Nanobody design against a MerR-family regulator from Actinomycetes

The surface covered by this nanobody lay at the end of an alanine-rich helix of the target, a MerR-family DNA-binding transcriptional regulator from Actinomycetes. It extended into the glycine- and proline-containing turn after the helix and across to a neighbouring loop. All structures and outcomes described here came from computational prediction, and none was measured at the bench.

Target sequence: MDDQGLTIGEVAEATGLSVHALRFFEREGLFLRDIPRTAAGRRVFAPADVEWLTLMNRLRDSGMPIAGIRGFAALVAAGPGNEAERLKLLKQHEADVRAKIAELEACLEVVHHKVVVYERHVEAGTARGLWSPQGRAA

Starting nanobody (VHH): EVQLVESGGGVVQPGGSLRLSCVASRITVRGNNMAWYRQTPGNQRDWLATILSRGIKVYADSVKGRFTVSRDNAKNTVYLQMNSLRPEDTALYYCRDNDYGYWGQGTLVTVSS

In silico complex, binder last:
């Protein structure tokens, strides 16, 4: 090896991202720095880049919109002293996730009720016509 | 060795404007994230603005709308345009290279009537 460091393929293995996702992250400004290249043109990633990209992927997996991830990345790249602004973005995302969880829990209650009703009627052999658009008593 | 040299500080009345310059040597401002900070006696350095290597500009809430960071790659220089200056903007202003962590010596800005 002419240079120390990781190739994009090695970064993909280390982070669990596809090479396609890594190129997307680069285009969207989610890297903290421009990645240097060897004389032959191969990208040379450092271990700190892997740690950063793992975090970016975890934020994406938690449902943070790309614009939010980009804003957080821009604040980190901007240097020390803006940690309160980073916290504000993360708190806003936490609130969004909590609201979505509450919404999904409400949906689950409805679904669970239907599961209970159908399960009871299927077991009893009385499931025919449970939902009928005609609305007539059987 | 990397050097960052700030200039353009001075005395100005409230509401006035100043433009600070930071000339870099041994690094290029084009490939680096370059930032401005300020410090009052007894306090930590406060982050103000950064221009990222790709050109995105990020500002602290306290200066957003009044300060503008820019760079001139041909002159290897970063600027901070400061408008609508207030007495609380009185501070020693520093340029910083965020990629390597180098600081300039600072340039003093005094806003007083």
């Amino acid at each position: 090896m002419d240079d120390q460091g990781l190739t994009i393929g090695e970064v993909a293995e280390a982070t669990g991202l596809s090479v396609h996702a890594l190129r997307f992250f680069e285009r969207e400004g989610l890297f903290l720095r421009d990645i240097p290249r060897t004389a032959a043109g191969r990208r040379v990633f450092a271990p700190a880049d892997v740690e950063w990209l793992t975090l970016m992927n975890r934020l994406r997996d938690s449902g943070m919109p790309i614009a939010g991830i980009r804003g957080f990345a821009a604040l980190v790249a901007a240097g020390p002293g803006n940690e309160a602004e980073r916290l504000k973005l993360l708190k806003q995302h936490e609130a969004d996730v909590r609201a979505k969880i509450a919404e999904l829990e409400a949906c689950l209650e409805v679904v669970h009720h239907k599961v209970v009703v159908y399960e009871r009627h299927v077991e009893a052999g009385t499931a025919r016509g449970l939902w009928s658009p005609q609305g007539r008593a059987a | 060795e990397v050097q960052l040299v700030e200039s353009g500080g001075g005395v100005v009345q409230p509401g006035g404007s100043l433009r600070l310059s930071c000339v870099a040597s041994r690094i290029t401002v084009r490939g680096n994230n370059m930032a401005w900070y300020r410090q009052t006696p007894g306090n930590q350095r406060d982050w103000l603005a950064t221009i990222l290597s790709r050109g995105i500009k990020v500002y602290a809430d306290s200066v957003k709308g009044r300060f503008t960071v820019s760079r001139d790659n041909a002159k290897n220089t970063v600027y901070l345009q400061m408008n609508s200056l207030r007495p609380e903007d009185t501070a020693l202003y520093y340029c910083r290279d965020n990629d390597y962590g180098y600081w300039g010596q600072g340039t003093l800005v005094t806003v007083s009537s």

Residues are numbered sequentially along each chain, without an antibody numbering scheme. In the starting model, the binder's Asn33, Thr50, Asn98 and Tyr37 hydrogen-bonded to the target backbone at Ala77, Ala78 and Pro80. The binder's Trp47, Leu52, Val58 and Arg96 added packing along the helix and turn, and its Arg54 reached the target's Asp34 in the neighbouring loop. Each trial was compared with the parent, meaning the best design up to that point. Substitutions always refer to the binder.

Trial 1. N33H and S53R were made together. Asn33, in CDR1, had hydrogen-bonded to the backbone of the target's Ala77, while Ser53, in CDR2, only grazed the target's Asp34. The pair was predicted to be neutral, and the parent was retained. His33 rested against Ala77 without the hydrogen bond, so packing may have made up for the lost polar contact. Arg53 formed no salt bridge with Asp34 despite its opposite charge.

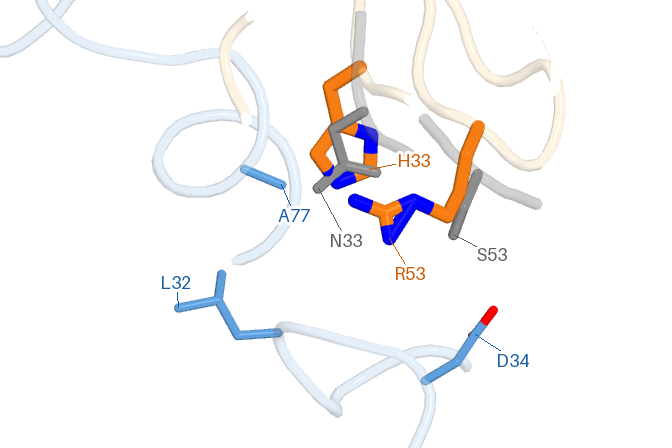
N33H and S53R near the target's Leu32, Asp34 and Ala77, with old side chains in gray, new ones in orange and target residues in blue. These views use one predicted model apiece and draw its polar contacts as dashes; the text goes by what most predictions agree on, which may be fewer bonds.

Trial 2. N33F replaced the same hydrogen-bonding asparagine, and R96H replaced a CDR3 arginine that lay against the target's Pro80. The predicted effect was strongly negative, with no reliable binding pose. Phenylalanine has no side-chain donor for the Ala77 backbone, and histidine may be too short to cover Pro80, but the two effects could not be separated.

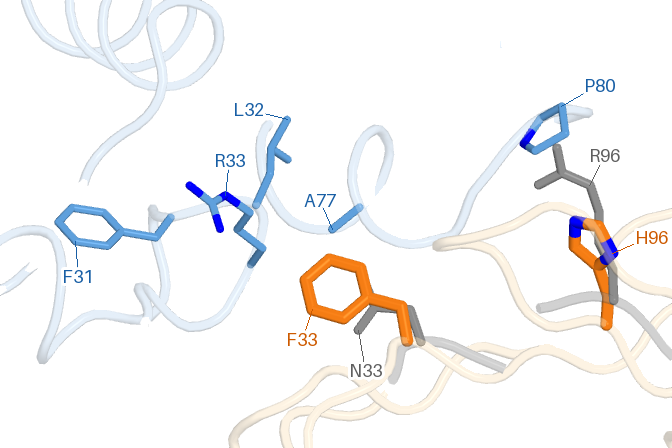
N33F and R96H with the target's Phe31, Leu32, Arg33, Ala77 and Pro80.

Trial 3. L52Q changed the CDR2 leucine that sat against the target's Ala74 and Ala77. The variant was expected to be a much weaker binder, and it could not be placed on the target with confidence. These alanines present a small nonpolar patch on one face of the helix, where a glutamine amide would probably lose contact with water and gain little in return.

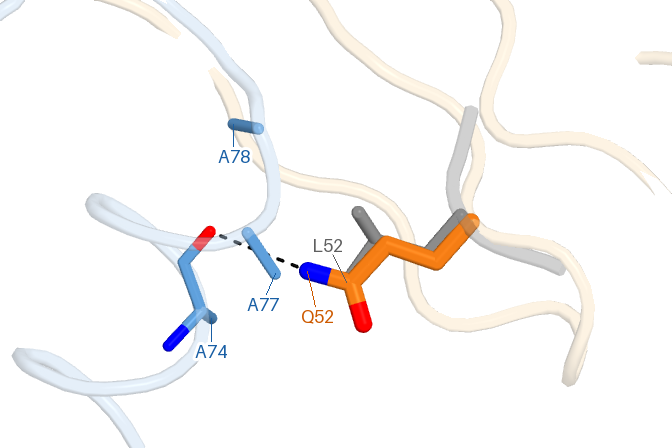
L52Q beside the target's Ala74, Ala77 and Ala78.

Trial 4. L52F was combined with S53D, altering both the leucine over the target's Ala74 and Ala77 and the serine at the edge of its Asp34. Together they were predicted to diminish binding sharply. The modelled complex was too uncertain to assign contacts. A rigid ring might fit the alanine patch poorly, and an aspartate might repel Asp34, but this trial could not distinguish the two.

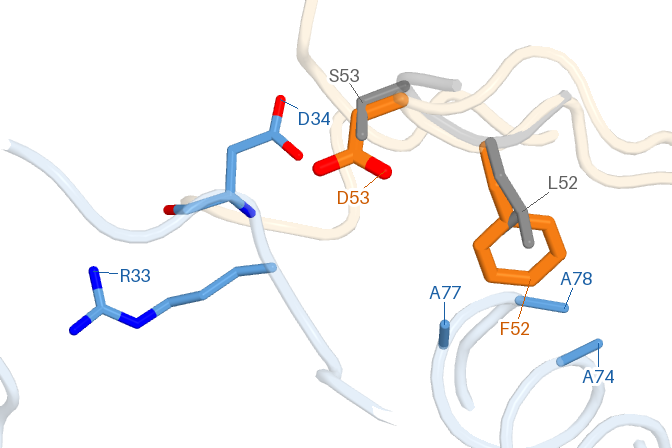
L52F and S53D, overlaid on the parent's pose, with the target's Arg33, Asp34, Ala74, Ala77 and Ala78.

Trial 5. T50P and L52I both fell in CDR2. Thr50 had nestled against the target's Ala78 and hydrogen-bonded to its backbone, next to Leu52 on Ala74 and Ala77. The combination was predicted to be highly deleterious and gave no dependable pose. Proline lacks the threonine hydroxyl and can distort a strand, while isoleucine branches closer to the backbone than leucine does. Either could have spoiled the fit to the helix.

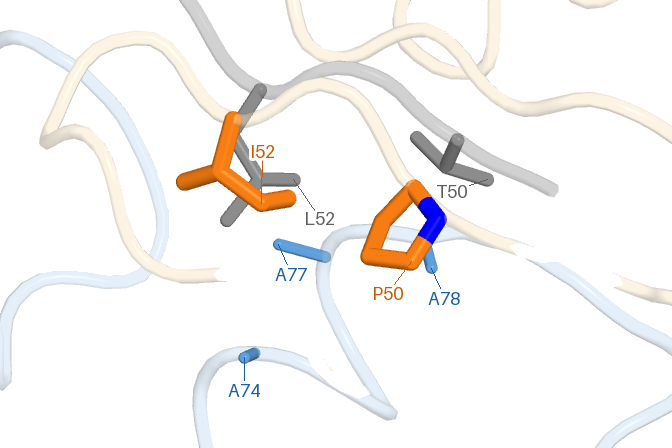
T50P and L52I facing the target's Ala74, Ala77 and Ala78.

Trial 6. R54K exchanged one basic residue for another at the CDR2 position that formed a salt bridge with the target's Asp34. Predicted binding was essentially unchanged, and the substitution was not carried forward. Lys54 kept the salt bridge, and the binder's Val58 picked up a contact with the target's Ala78. Either positive side chain apparently served in this arrangement.

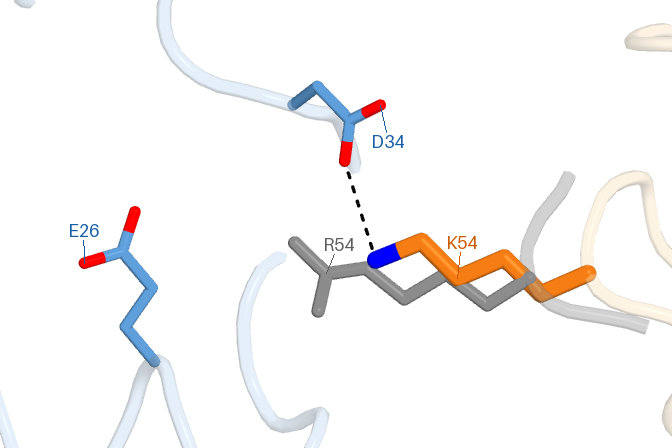
R54K with the target's Glu26 and Asp34.

Trial 7. N33Y was paired with R54K, changing the binder's partners for the target's Ala77 backbone and Asp34 side chain. This design was expected to be a far weaker binder, and no convincing complex emerged. Because R54K alone had been tolerated, Tyr33 was the likelier cause. Along with trials 1 and 2, this suggested that position 33 had room for histidine but perhaps not for a six-membered ring.

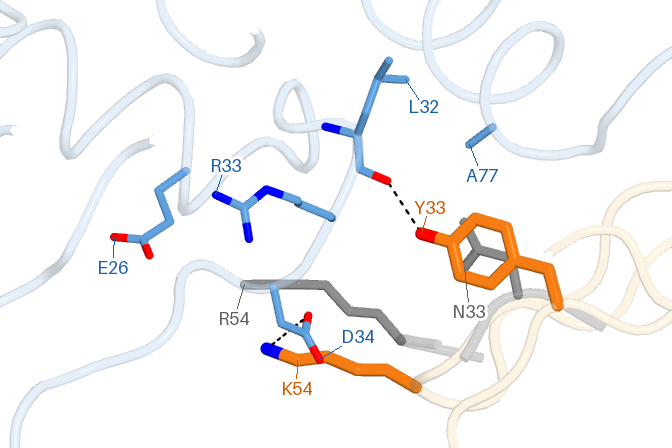
N33Y and R54K with the target's Glu26, Leu32, Arg33, Asp34 and Ala77.

Trial 8. L52T put threonine in place of the leucine covering the target's Ala74 and Ala77. The predicted effect was negative and large, leaving the binder without a well-defined position. Threonine is shorter and more polar than leucine, and it probably could not span the two methyl groups.

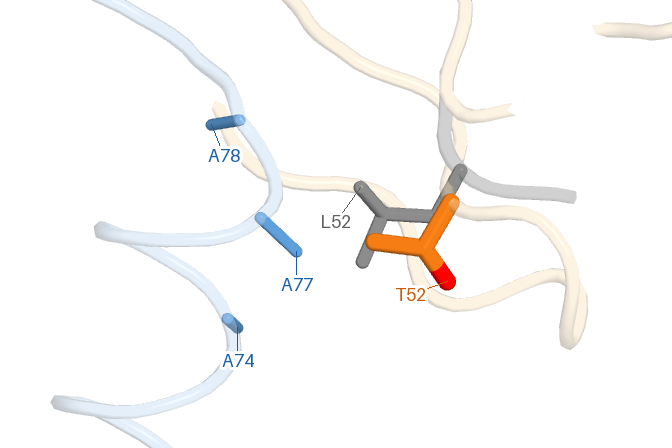
L52T next to the target's Ala74, Ala77 and Ala78.

Trial 9. L52T was tried together with K57T. Leu52 had contacted the target's Ala74 and Ala77, whereas Lys57, also in CDR2, had no consistent partner on the target. The pair was predicted to diminish binding severely, again without a trustworthy pose. L52T had done as much by itself, so the trial showed only that K57T did not rescue it.

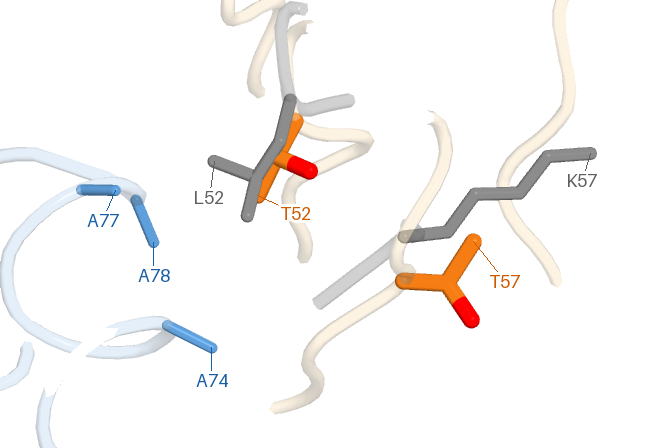
L52T and K57T, shown with the target's Ala74, Ala77 and Ala78.

Trial 10. L52F was made on its own, placing an aromatic ring where leucine had met the target's Ala74 and Ala77. It was predicted to be strongly deleterious, and the binder's placement became uncertain. This substitution was therefore enough to account for trial 4, leaving the effect of S53D unknown. With polar, shorter and bulkier replacements all faring badly, the patch seemed to require leucine's shape as well as its hydrophobicity.

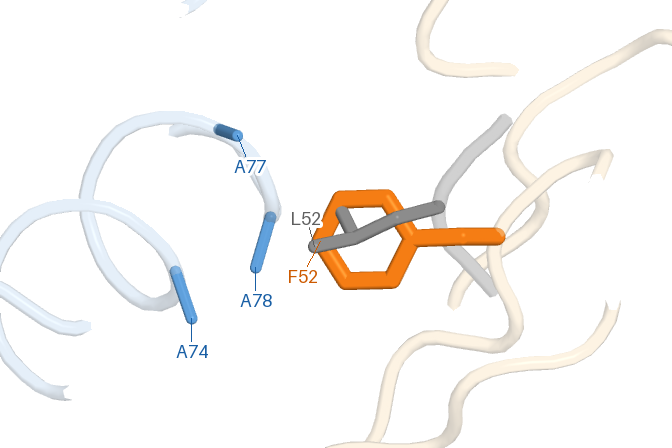
L52F against the target's Ala74, Ala77 and Ala78.

Trial 11. T28I and G31L changed two CDR1 residues, neither of which was in regular contact with the target. The resulting design was expected to be a much weaker binder and had no credible pose. Direct contacts did not explain this. One possibility is that the loop needed the flexibility of Gly31 to position the binder's Asn33, although neither substitution was tested alone.

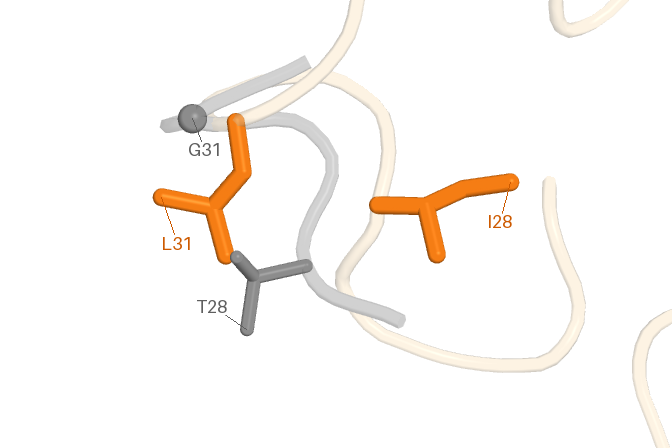
T28I and G31L, with no target residue near enough to be drawn.

Trial 12. T50F and R54H replaced the threonine that bonded to and lay against the target's Ala78, and the arginine paired with its Asp34. The predicted effect was heavily negative, and no contacts could be assigned reliably. Like proline in trial 5, phenylalanine removed the hydroxyl at position 50, and it may also have crowded the helix end. A mostly uncharged histidine would be a poor partner for Asp34, so both substitutions remained suspect.

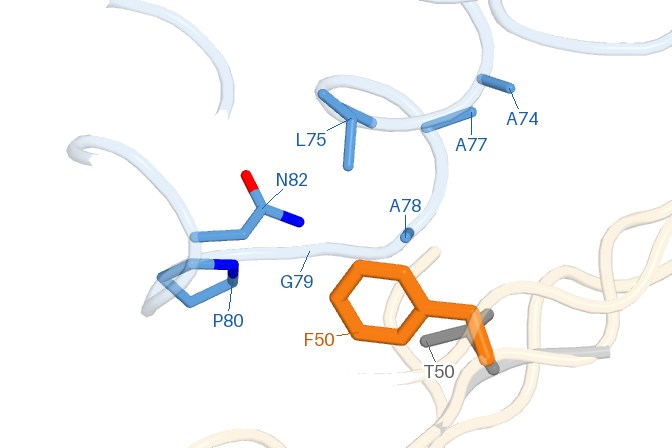
T50F, overlaid on the parent's pose, with the target's Ala74, Leu75, Ala77, Ala78, Gly79, Pro80 and Asn82.

Trial 13. I56V shortened a CDR2 side chain that had no lasting contact with the target. The substitution was predicted to be neutral, so the starting design remained the parent. Val56 also stayed clear of the target, as might be expected of a conservative change outside the contact surface.

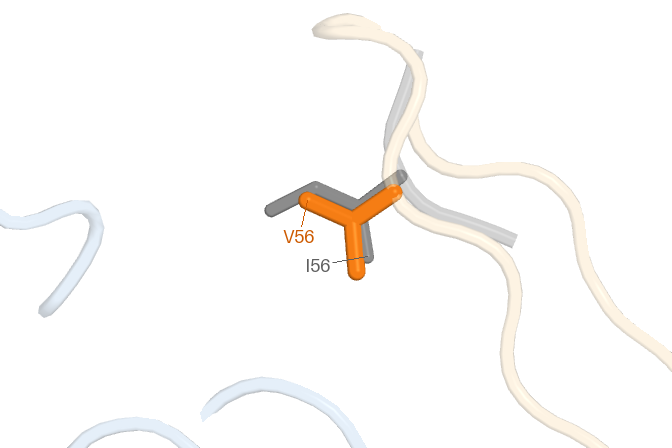
I56V, with no target residue within drawing range.

Trial 14. S53Y introduced tyrosine at the serine that had only brushed the target's Asp34. It was predicted to boost binding greatly, and the variant became the parent. Tyr53 lay along the target's Leu32, Arg33 and Asp34 and hydrogen-bonded to the backbone of Phe31. The binder's Asn33 gained a hydrogen bond to the backbone of the target's Leu32, while Arg54 gave up its salt bridge with Asp34 and bonded to the backbone of the target's Arg27.

The gain probably came from engaging a loop that the starting design had hardly used. Tyrosine offers a flat ring for packing and a hydroxyl for exposed backbone. Size alone seemed insufficient, since arginine had made no such contacts in trial 1.

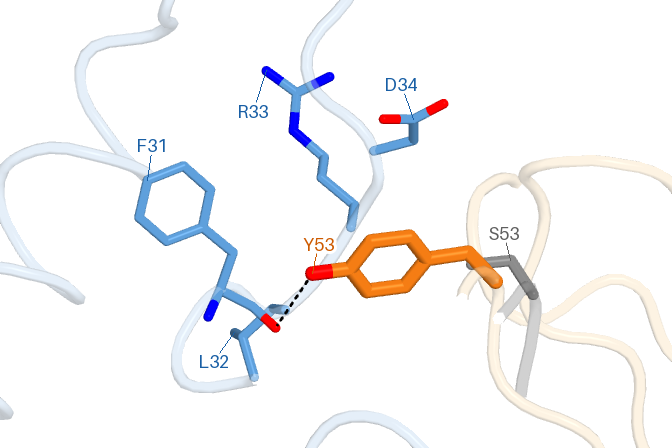
S53Y with the target's Phe31, Leu32, Arg33 and Asp34.

Trial 15. I56T and D99G were added to the Tyr53 parent. Ile56 had no stable contact with the target, and Asp99, in CDR3, only skimmed the target's Arg33. The pair was predicted to be beneficial, and both substitutions were kept. Neither Thr56 nor Gly99 touched the target consistently, so the contacts left the gain unexplained. A more polar exposed residue or a more flexible CDR3 might have helped, but neither could be credited individually.

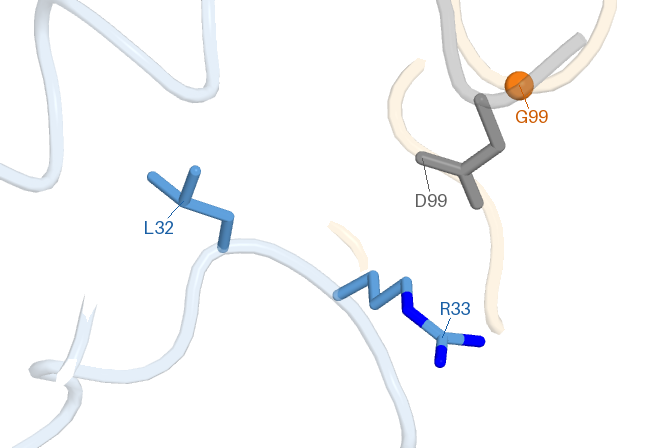
D99G near the target's Leu32 and Arg33.

The best design overall carried S53Y, I56T and D99G. It was expected to be a much stronger binder than the starting nanobody, and its interface was modelled with confidence.

Final sequence: EVQLVESGGGVVQPGGSLRLSCVASRITVRGNNMAWYRQTPGNQRDWLATILYRGTKVYADSVKGRFTVSRDNAKNTVYLQMNSLRPEDTALYYCRDNGYGYWGQGTLVTVSS

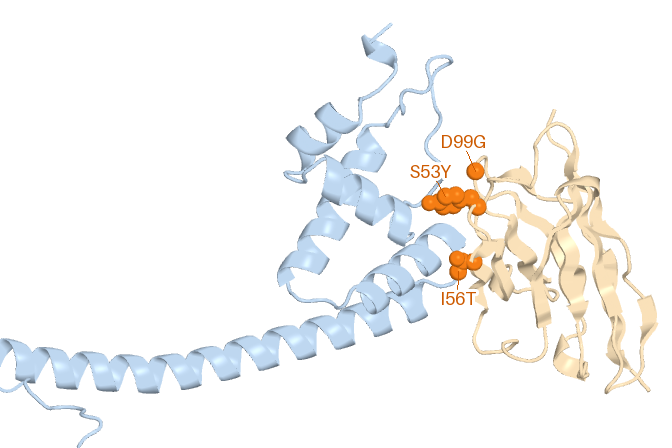
The whole final complex, with the target in pale blue, the binder in pale orange and side chains that differ from the start as orange spheres.

For this target, the predictions favored close nonpolar packing combined with hydrogen bonds to exposed backbone. At the helix, they favored leucine at binder position 52, covering Ala74 and Ala77, with compact polar side chains nearby: Asn33 bonded to the target's Leu32 and Ala77, and Thr50 and Asn98 to its Ala78. The binder's Tyr37 and Arg96 covered Pro80, Trp47 covered Ala78, Gly81 and Asn82, and Val58 met Ala74, although none of these four was varied alone.

At the target loop from Phe31 to Asp34, the predictions favored tyrosine at position 53, the only single substitution to bring a gain. Beside it, the binder's Arg54 ended up donating hydrogen bonds to the backbone of the target's Glu26 and Arg27, so the Asp34 salt bridge appeared dispensable. Thr56 and Gly99 were favored as a pair. The clearest thing to avoid was replacing Leu52. On the less direct evidence of paired substitutions, the predictions also disfavored phenylalanine or tyrosine at position 33, proline or phenylalanine at position 50, and bulkier hydrophobic residues at positions 28 and 31 together.